# Substitutions in a minibinder against a PsbP C-terminal domain-containing protein

An arginine sits just ahead of an exposed β-strand on this target, a PsbP C-terminal domain-containing protein from unclassified Elusimicrobiota. The starting design, a 93-residue minibinder, paired its own strand with that one and set a helix beside the arginine. All structures and binding effects here were computed, and none was measured.

Target sequence: MSARTSLFLLILLAPSGARAEDWLQSAENAARSAAVPGEASPEKPKPGRQVLAPASRFFLADLPSVGWRPNEEEGASGSVVRVFGPDDPSGRFRAVLSVRLVDRDSAGFQPVKRAIDAMRAADSAVARSATSVRPLRVPAGLARTFEVVETRRLPAEEGPSTPIEIHHYVAVIPHGGEAYFVVRLATARANYLDFRDDFVRFLRSLRPLGATGR

Starting binder: DHDFLRELIKRLFGSNFFPELFRVFRERFRNSSYVIFSEDGVKRFAEQKGIHMSKAAASFALEFFRFLLERGFSDDRDEIERRFNEFIEERSR

Predicted complex (target, then binder):
Amino acid sequence: MSARTSLFLLILLAPSGARAEDWLQSAENAARSAAVPGEASPEKPKPGRQVLAPASRFFLADLPSVGWRPNEEEGASGSVVRVFGPDDPSGRFRAVLSVRLVDRDSAGFQPVKRAIDAMRAADSAVARSATSVRPLRVPAGLARTFEVVETRRLPAEEGPSTPIEIHHYVAVIPHGGEAYFVVRLATARANYLDFRDDFVRFLRSLRPLGATGR
Amino acid sequence: DHDFLRELIKRLFGSNFFPELFRVFRERFRNSSYVIFSEDGVKRFAEQKGIHMSKAAASFALEFFRFLLERGFSDDRDEIERRFNEFIEERSR
């Protein structure tokens, strides 16, 4: 455990409606995680399929594969759950995926269409661009998906930095009334194809809890 | 395949497997930011009760336990058996 864990708690309280700060928070969290060497696990039997049940209780999902680890510092009442991917051998950017439940009571709530437009907004300062929105049917519903690419200089805070292309894959899933899930993968672009299948498996495994009263 | 699953189901219900697993899950869930349960974990829990599971059987039991959690918590054996019939019905579609 490093002292950097405390900064993640402060970041989790940031307003959800902030523009690229959601993207920056994911990249910053992954970069900070990548700066800590991955700890070697003791030799253990392979666990097989692993089902994640967060204390916040808004979903169940399968961990995509070995090496994905939930963020231990997220509180039981949080509406965002982050799962950090395997170590990036370059040490620059660890993949992260997140699940956020957004509803009318969420700070900075926006209707789903406006939220998607905001997430897809172009930004030439970081060479950010987005694909068109495409449908993807998963057990949790009919997702609206899109991809975002941007370039960041990392590490952001210390020492020499290098431009790194970050690839985001976003799925927005309706959830009763005005509520929706935002499920996001952020990874170094060079690793995107390796983690895209992991993300799709995660989406296909995702089950809302208490959503429809079914 | 059918014979193994049928015997497995009889032993799981006869041993009160799912209510006991649920109690373990609840205790851990109350004390942690999240709970992870896995095929290997299900398999080890079954072995403590003298029940051997193949990987496929452990996966099947994990899927059913997941189904139970999705429908709300219950340690009532009759309710779990009713949920099992629903689970089988859905998988045969």

Substitutions always refer to the binder, and each variant was built on and compared with the best design so far.

## Val24Ile and Phe37Val

Val24, in helix 2, had no steady target contact. Phe37, in the binder's strand, lay against target Val51 and shared a backbone hydrogen bond with it. Predicted affinity increased, and both substitutions were kept. Val37 retained only the backbone bond, while Ile24 stayed off the target. Valine's preference for strands may have helped, but the two effects were not separated.

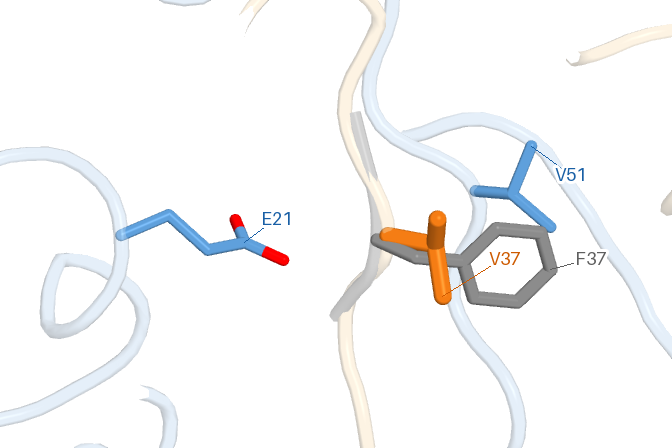
Phe37Val near target Glu21 and Val51, with the old binder overlaid on the new pose (old side chain gray, new orange, target residues blue). Throughout, dashed lines are the polar contacts of just the one model drawn; the description keeps to bonds found in a majority of the models.

## Glu39Lys and Leu62Lys

Glu39, in helix 3, hydrogen-bonded to the backbone of target Pro47 and Arg49. Leu62, in helix 4, rested against target Arg49 and Val51. The modelled interaction got weaker. The pose shifted, Lys39 lost steady contact, and binder Ser38 and Asp40 let go of Pro47. Lys62 bonded to Arg49's backbone but brought a like charge close, so repulsion probably contributed.

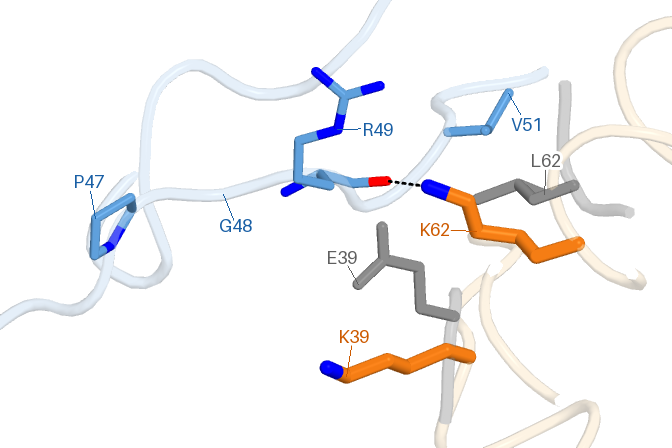
Leu62Lys and Glu39Lys with target Pro47, Gly48, Arg49 and Val51.

## Ile36Val and Glu63Ser

Ile36, in the strand, touched target Gln50, Leu63 and Pro70, while Glu63, in helix 4, formed a salt bridge with target Arg49. This variant ranked better and was carried forward. In a shifted pose, Val36 no longer reached Pro70 and Ser63 hydrogen-bonded to Arg49. A small polar partner may suit the arginine, though contacts alone do not explain the gain.

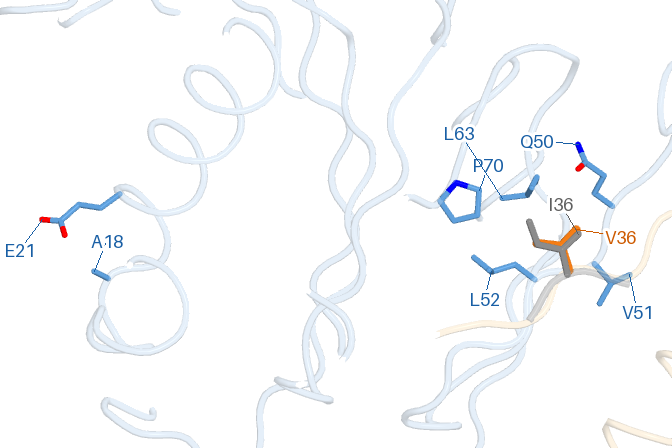
Ile36Val among target Gln50, Val51, Leu52, Leu63 and Pro70.

## Val37Leu and Ser63Glu

Val37 held the backbone of target Val51, and Ser63 bonded to target Arg49. The result was a large predicted loss, even though the salt bridge returned and Leu37 kept the backbone bond. Binder Arg66 lost contact with Val51. Leucine's weaker strand preference could have mattered, as could the loss of serine.

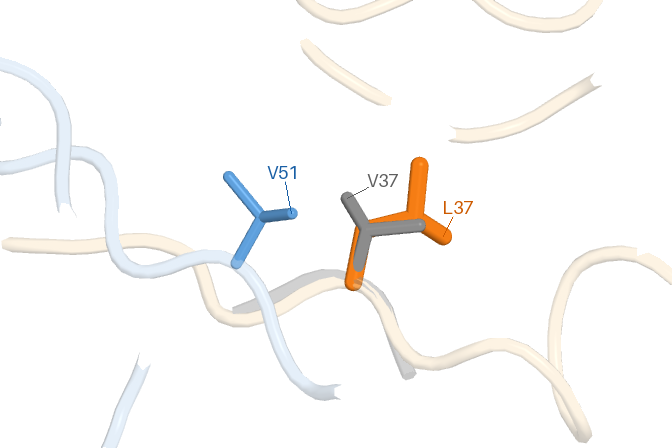
Val37Leu beside target Val51.

## Phe25Val and Glu27Arg

In helix 2, Phe25 leaned on target Ala53, whereas Glu27 had no steady contact. Predicted affinity was higher, and this became the best design so far. The pose moved, and neither new residue touched the target steadily. The cause is unclear, but the ring's contact was apparently dispensable.

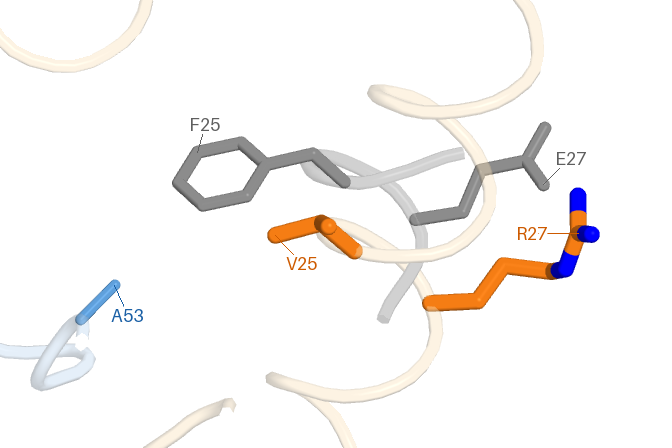
Phe25Val and Glu27Arg with target Ala53.

## Ile24Val, Ser33Asn and Val37Leu

Ile24 lay off the target, and Val37 paired with target Val51. Ser33, in the loop before the strand, bonded to the backbone of target Ala55 and Glu74. The variant ranked worse. The pose shifted, but those bonds survived and Asn33 added contact with target Gly75. Leu37, shared with an earlier loss, was a plausible but unproven cause.

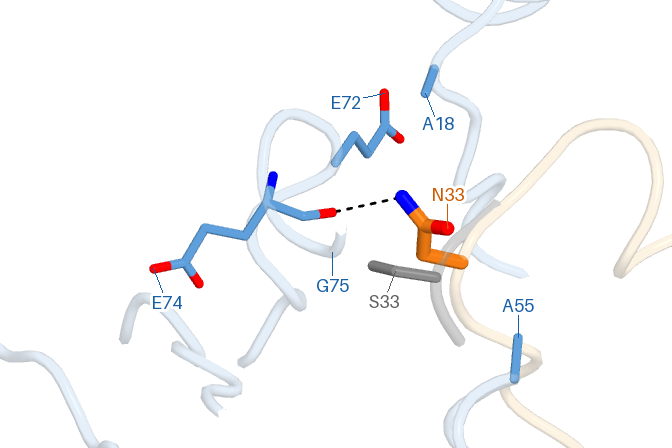
Ser33Asn near target Ala55, Glu72, Glu74 and Gly75, with the old binder overlaid on the new pose.

## Ser32Leu and Ser33Gly

Ser32 only grazed target Ala55, while Ser33 linked it with target Glu74. Predicted affinity decreased sharply. The binder shifted, Leu32 found no steady partner, and Gly33 kept only the Ala55 backbone bond. Glycine probably loosened the loop as well as removing its side-chain anchor.

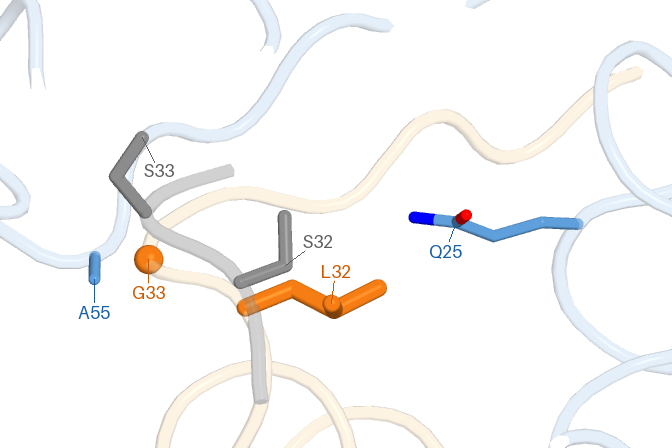
Ser33Gly and Ser32Leu near target Gln25 and Ala55, with the old binder overlaid on the new pose.

## Tyr34Arg and Val37Leu

Tyr34, in the strand, lay against target Leu52, Pro70 and Glu72, hydrogen-bonding to the last two. Val37 paired with target Val51. This variant ranked far worse and could not be placed reliably. Arginine likely replaces an aromatic ring poorly over leucine and proline, although Leu37 may share the blame.

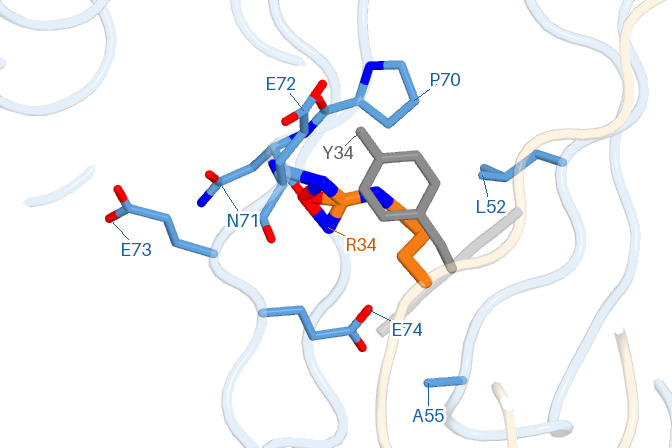
Tyr34Arg with target Leu52, Pro70 and Glu72.

## Ser33Asn, Val36Ile and Gly72Asp

Ser33 bonded to target Ala55 and Glu74, and Val36 by now touched target Gln50, Leu63 and Pro70. Binder Gly72, in a loop, brushed target Arg57. The modelled interaction got stronger, and all three were kept.

In the shifted pose, Asn33 retained the Ala55 bond, bonded to the backbone of target Glu72 and nestled against target Glu74, Gly75 and Ala76. Ile36 had the same partners as valine, and Asp72 had no steady ones. Asparagine's longer reach may explain the gain, but its presence in an earlier loss suggests that context mattered.

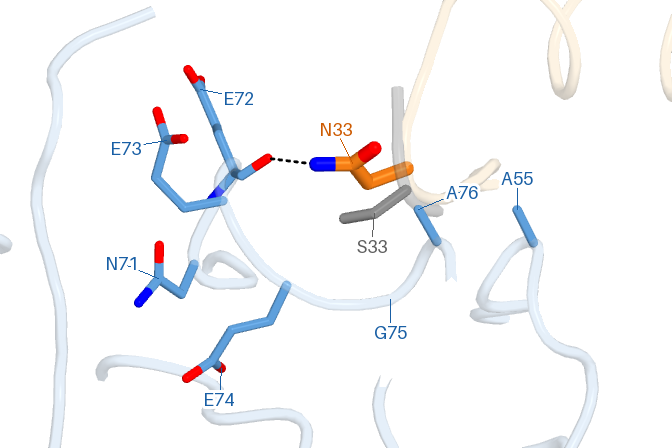
Ser33Asn beside target Ala55 and the stretch from Asn71 to Ala76.

## Arg28Gln and Asp40Glu

Arg28, in helix 2, had no steady contact. Asp40, in helix 3, touched target Pro47 and bonded to it through the backbone. Predicted affinity was about unchanged, so neither substitution was kept. Gln28 stayed clear, while Glu40 preserved the bond and also reached target Pro45, with no evident benefit.

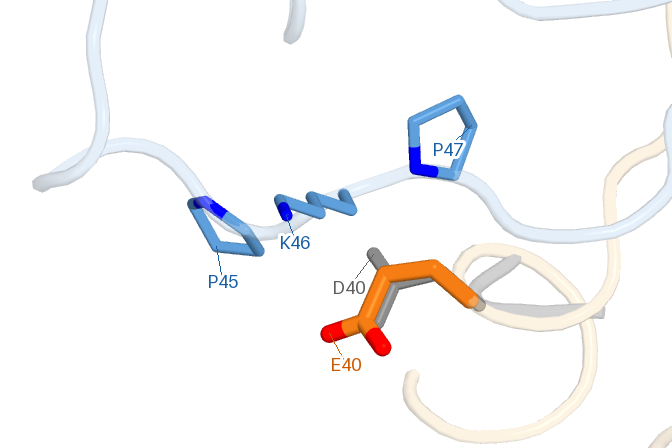
Asp40Glu with target Pro45, Lys46 and Pro47.

## Asn33Gly and Glu39Thr

Asn33 held target Ala55 and the loop from Glu72 to Ala76, and Glu39 lay along target Pro47, Gly48 and Arg49. The pair brought a predicted loss. Gly33 again kept only the Ala55 bond, and Thr39 retained its hydrogen bonds but no longer lay against Arg49. Either reduction in contact could have been responsible.

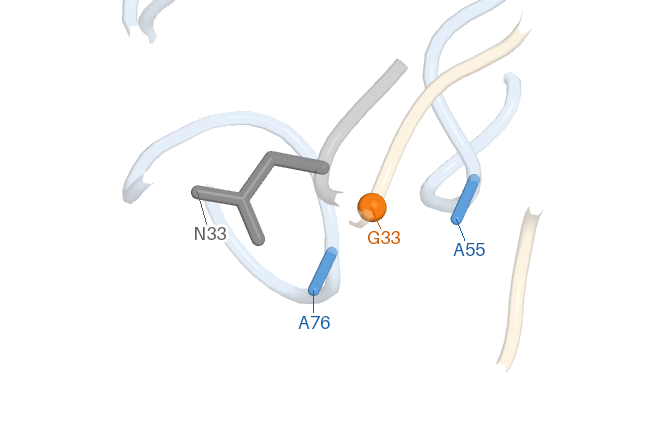
Asn33Gly near target Ala55 and Ala76, with the old binder overlaid on the new pose.

## Val37Lys, Asp40Ala and Arg66Lys

Val37 and Asp40 made backbone bonds to target Val51 and Pro47, respectively. Arg66, in helix 4, touched Val51, formed a salt bridge with target Asp62 and bonded to the backbone of target Ser205, despite nearby target Arg49 and Arg207. Predicted affinity was far lower, and no dependable pose emerged. A charge beside Val51 may be costly, and lysine offers fewer hydrogen bonds than arginine.

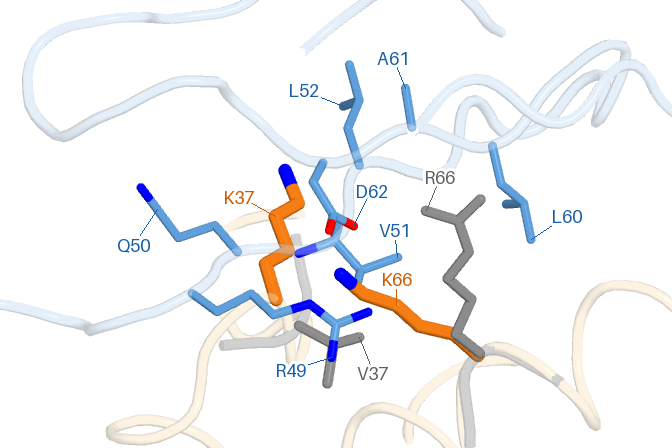
Arg66Lys and Val37Lys overlaid on the earlier design's pose, near target Arg49, Val51 and Asp62.

## Glu39Tyr and Leu69Ile

Glu39 gripped the target loop from Pro47 to Arg49, and Leu69, in helix 4, bonded through its backbone to target Arg57. The variant ranked much worse, leaving its placement uncertain. Tyrosine may fit that loop poorly, or β-branched isoleucine may have disturbed the helix.

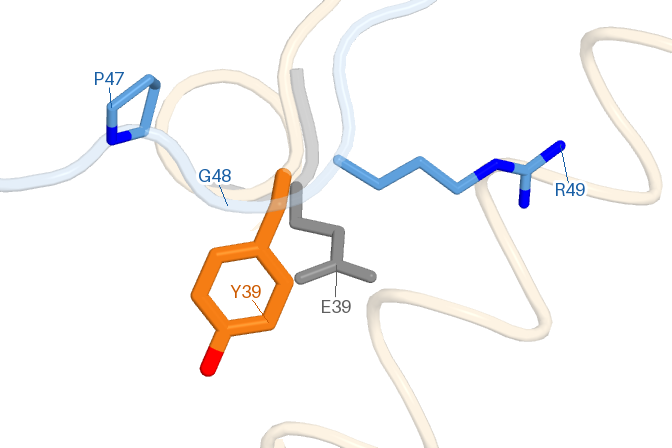
Glu39Tyr overlaid on the earlier design's pose, beside target Pro47, Gly48 and Arg49.

## Ile36Val and Ser74Thr

Ile36 touched target Gln50, Leu63 and Pro70, while binder Ser74, in a loop, had no steady partner. The variant ranked about the same and was not kept. Val36 preserved all three contacts, and Thr74 stayed clear. Binder Tyr34 gained hydrogen bonds to target Pro70 and Glu72, while Asn33 lost its bond to Glu72. Either branched residue seemed adequate at 36.

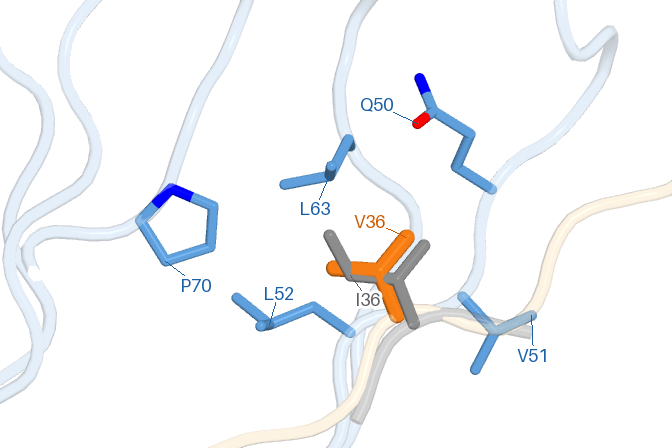
Ile36Val with target Gln50, Leu52, Leu63 and Pro70.

## Arg66Ile and Glu70Asp

Arg66 linked target Val51, Asp62 and Ser205. Glu70, also in helix 4, touched target Leu60 and Leu209 and formed a salt bridge with target Arg207. A large predicted loss followed. Ile66 kept only Val51 and Asp70 only Leu209, and the shifted pose cost binder Asn33 most of its loop contacts. Losing both salt bridges probably unseated the helix.

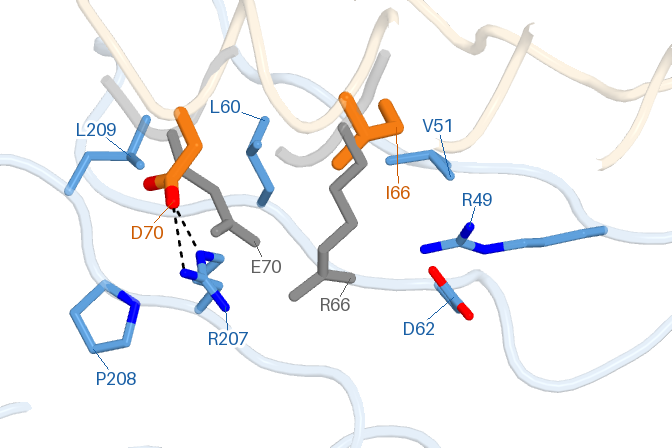
Arg66Ile and Glu70Asp near target Val51, Leu60, Asp62, Arg207 and Leu209.

## The best design and what this target wants

The best design carried Val24Ile, Phe25Val, Glu27Arg, Ser33Asn, Phe37Val, Glu63Ser and Gly72Asp. It ranked far better than the start and had a confidently predicted interface.

Final binder: DHDFLRELIKRLFGSNFFPELFRIVRRRFRNSNYVIVSEDGVKRFAEQKGIHMSKAAASFALSFFRFLLERDFSDDRDEIERRFNEFIEERSR

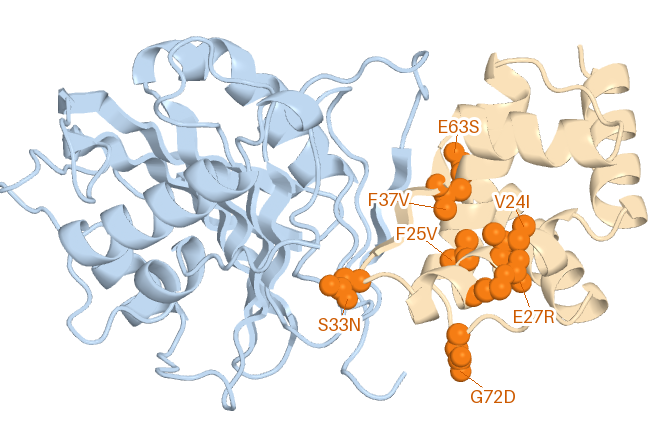
The final complex, with the target pale blue, the binder pale orange and side chains that differ from the start as orange spheres.

Because substitutions came in groups, individual preferences remain inferences. The predictions favor backbone pairing from binder positions 33, 35, 37, 39 and 40 to the target stretch from Pro47 to Ala55. Along the binder, they favor a small polar residue at 33 (asparagine in the best design), tyrosine at 34, isoleucine or valine at 36, valine at 37 and glutamate at 39. Phe29, never varied, covered target Ala53 to Ala55.

In helix 4, they favor leucine at 62 and serine at 63 beside target Arg49, plus long charged side chains: Arg66 for target Asp62 and Glu70 for target Arg207. They argue against glycine at 33, arginine at 34, leucine or lysine at 37, replacing Glu39, adding lysine beside Arg49, and giving up the two salt bridges.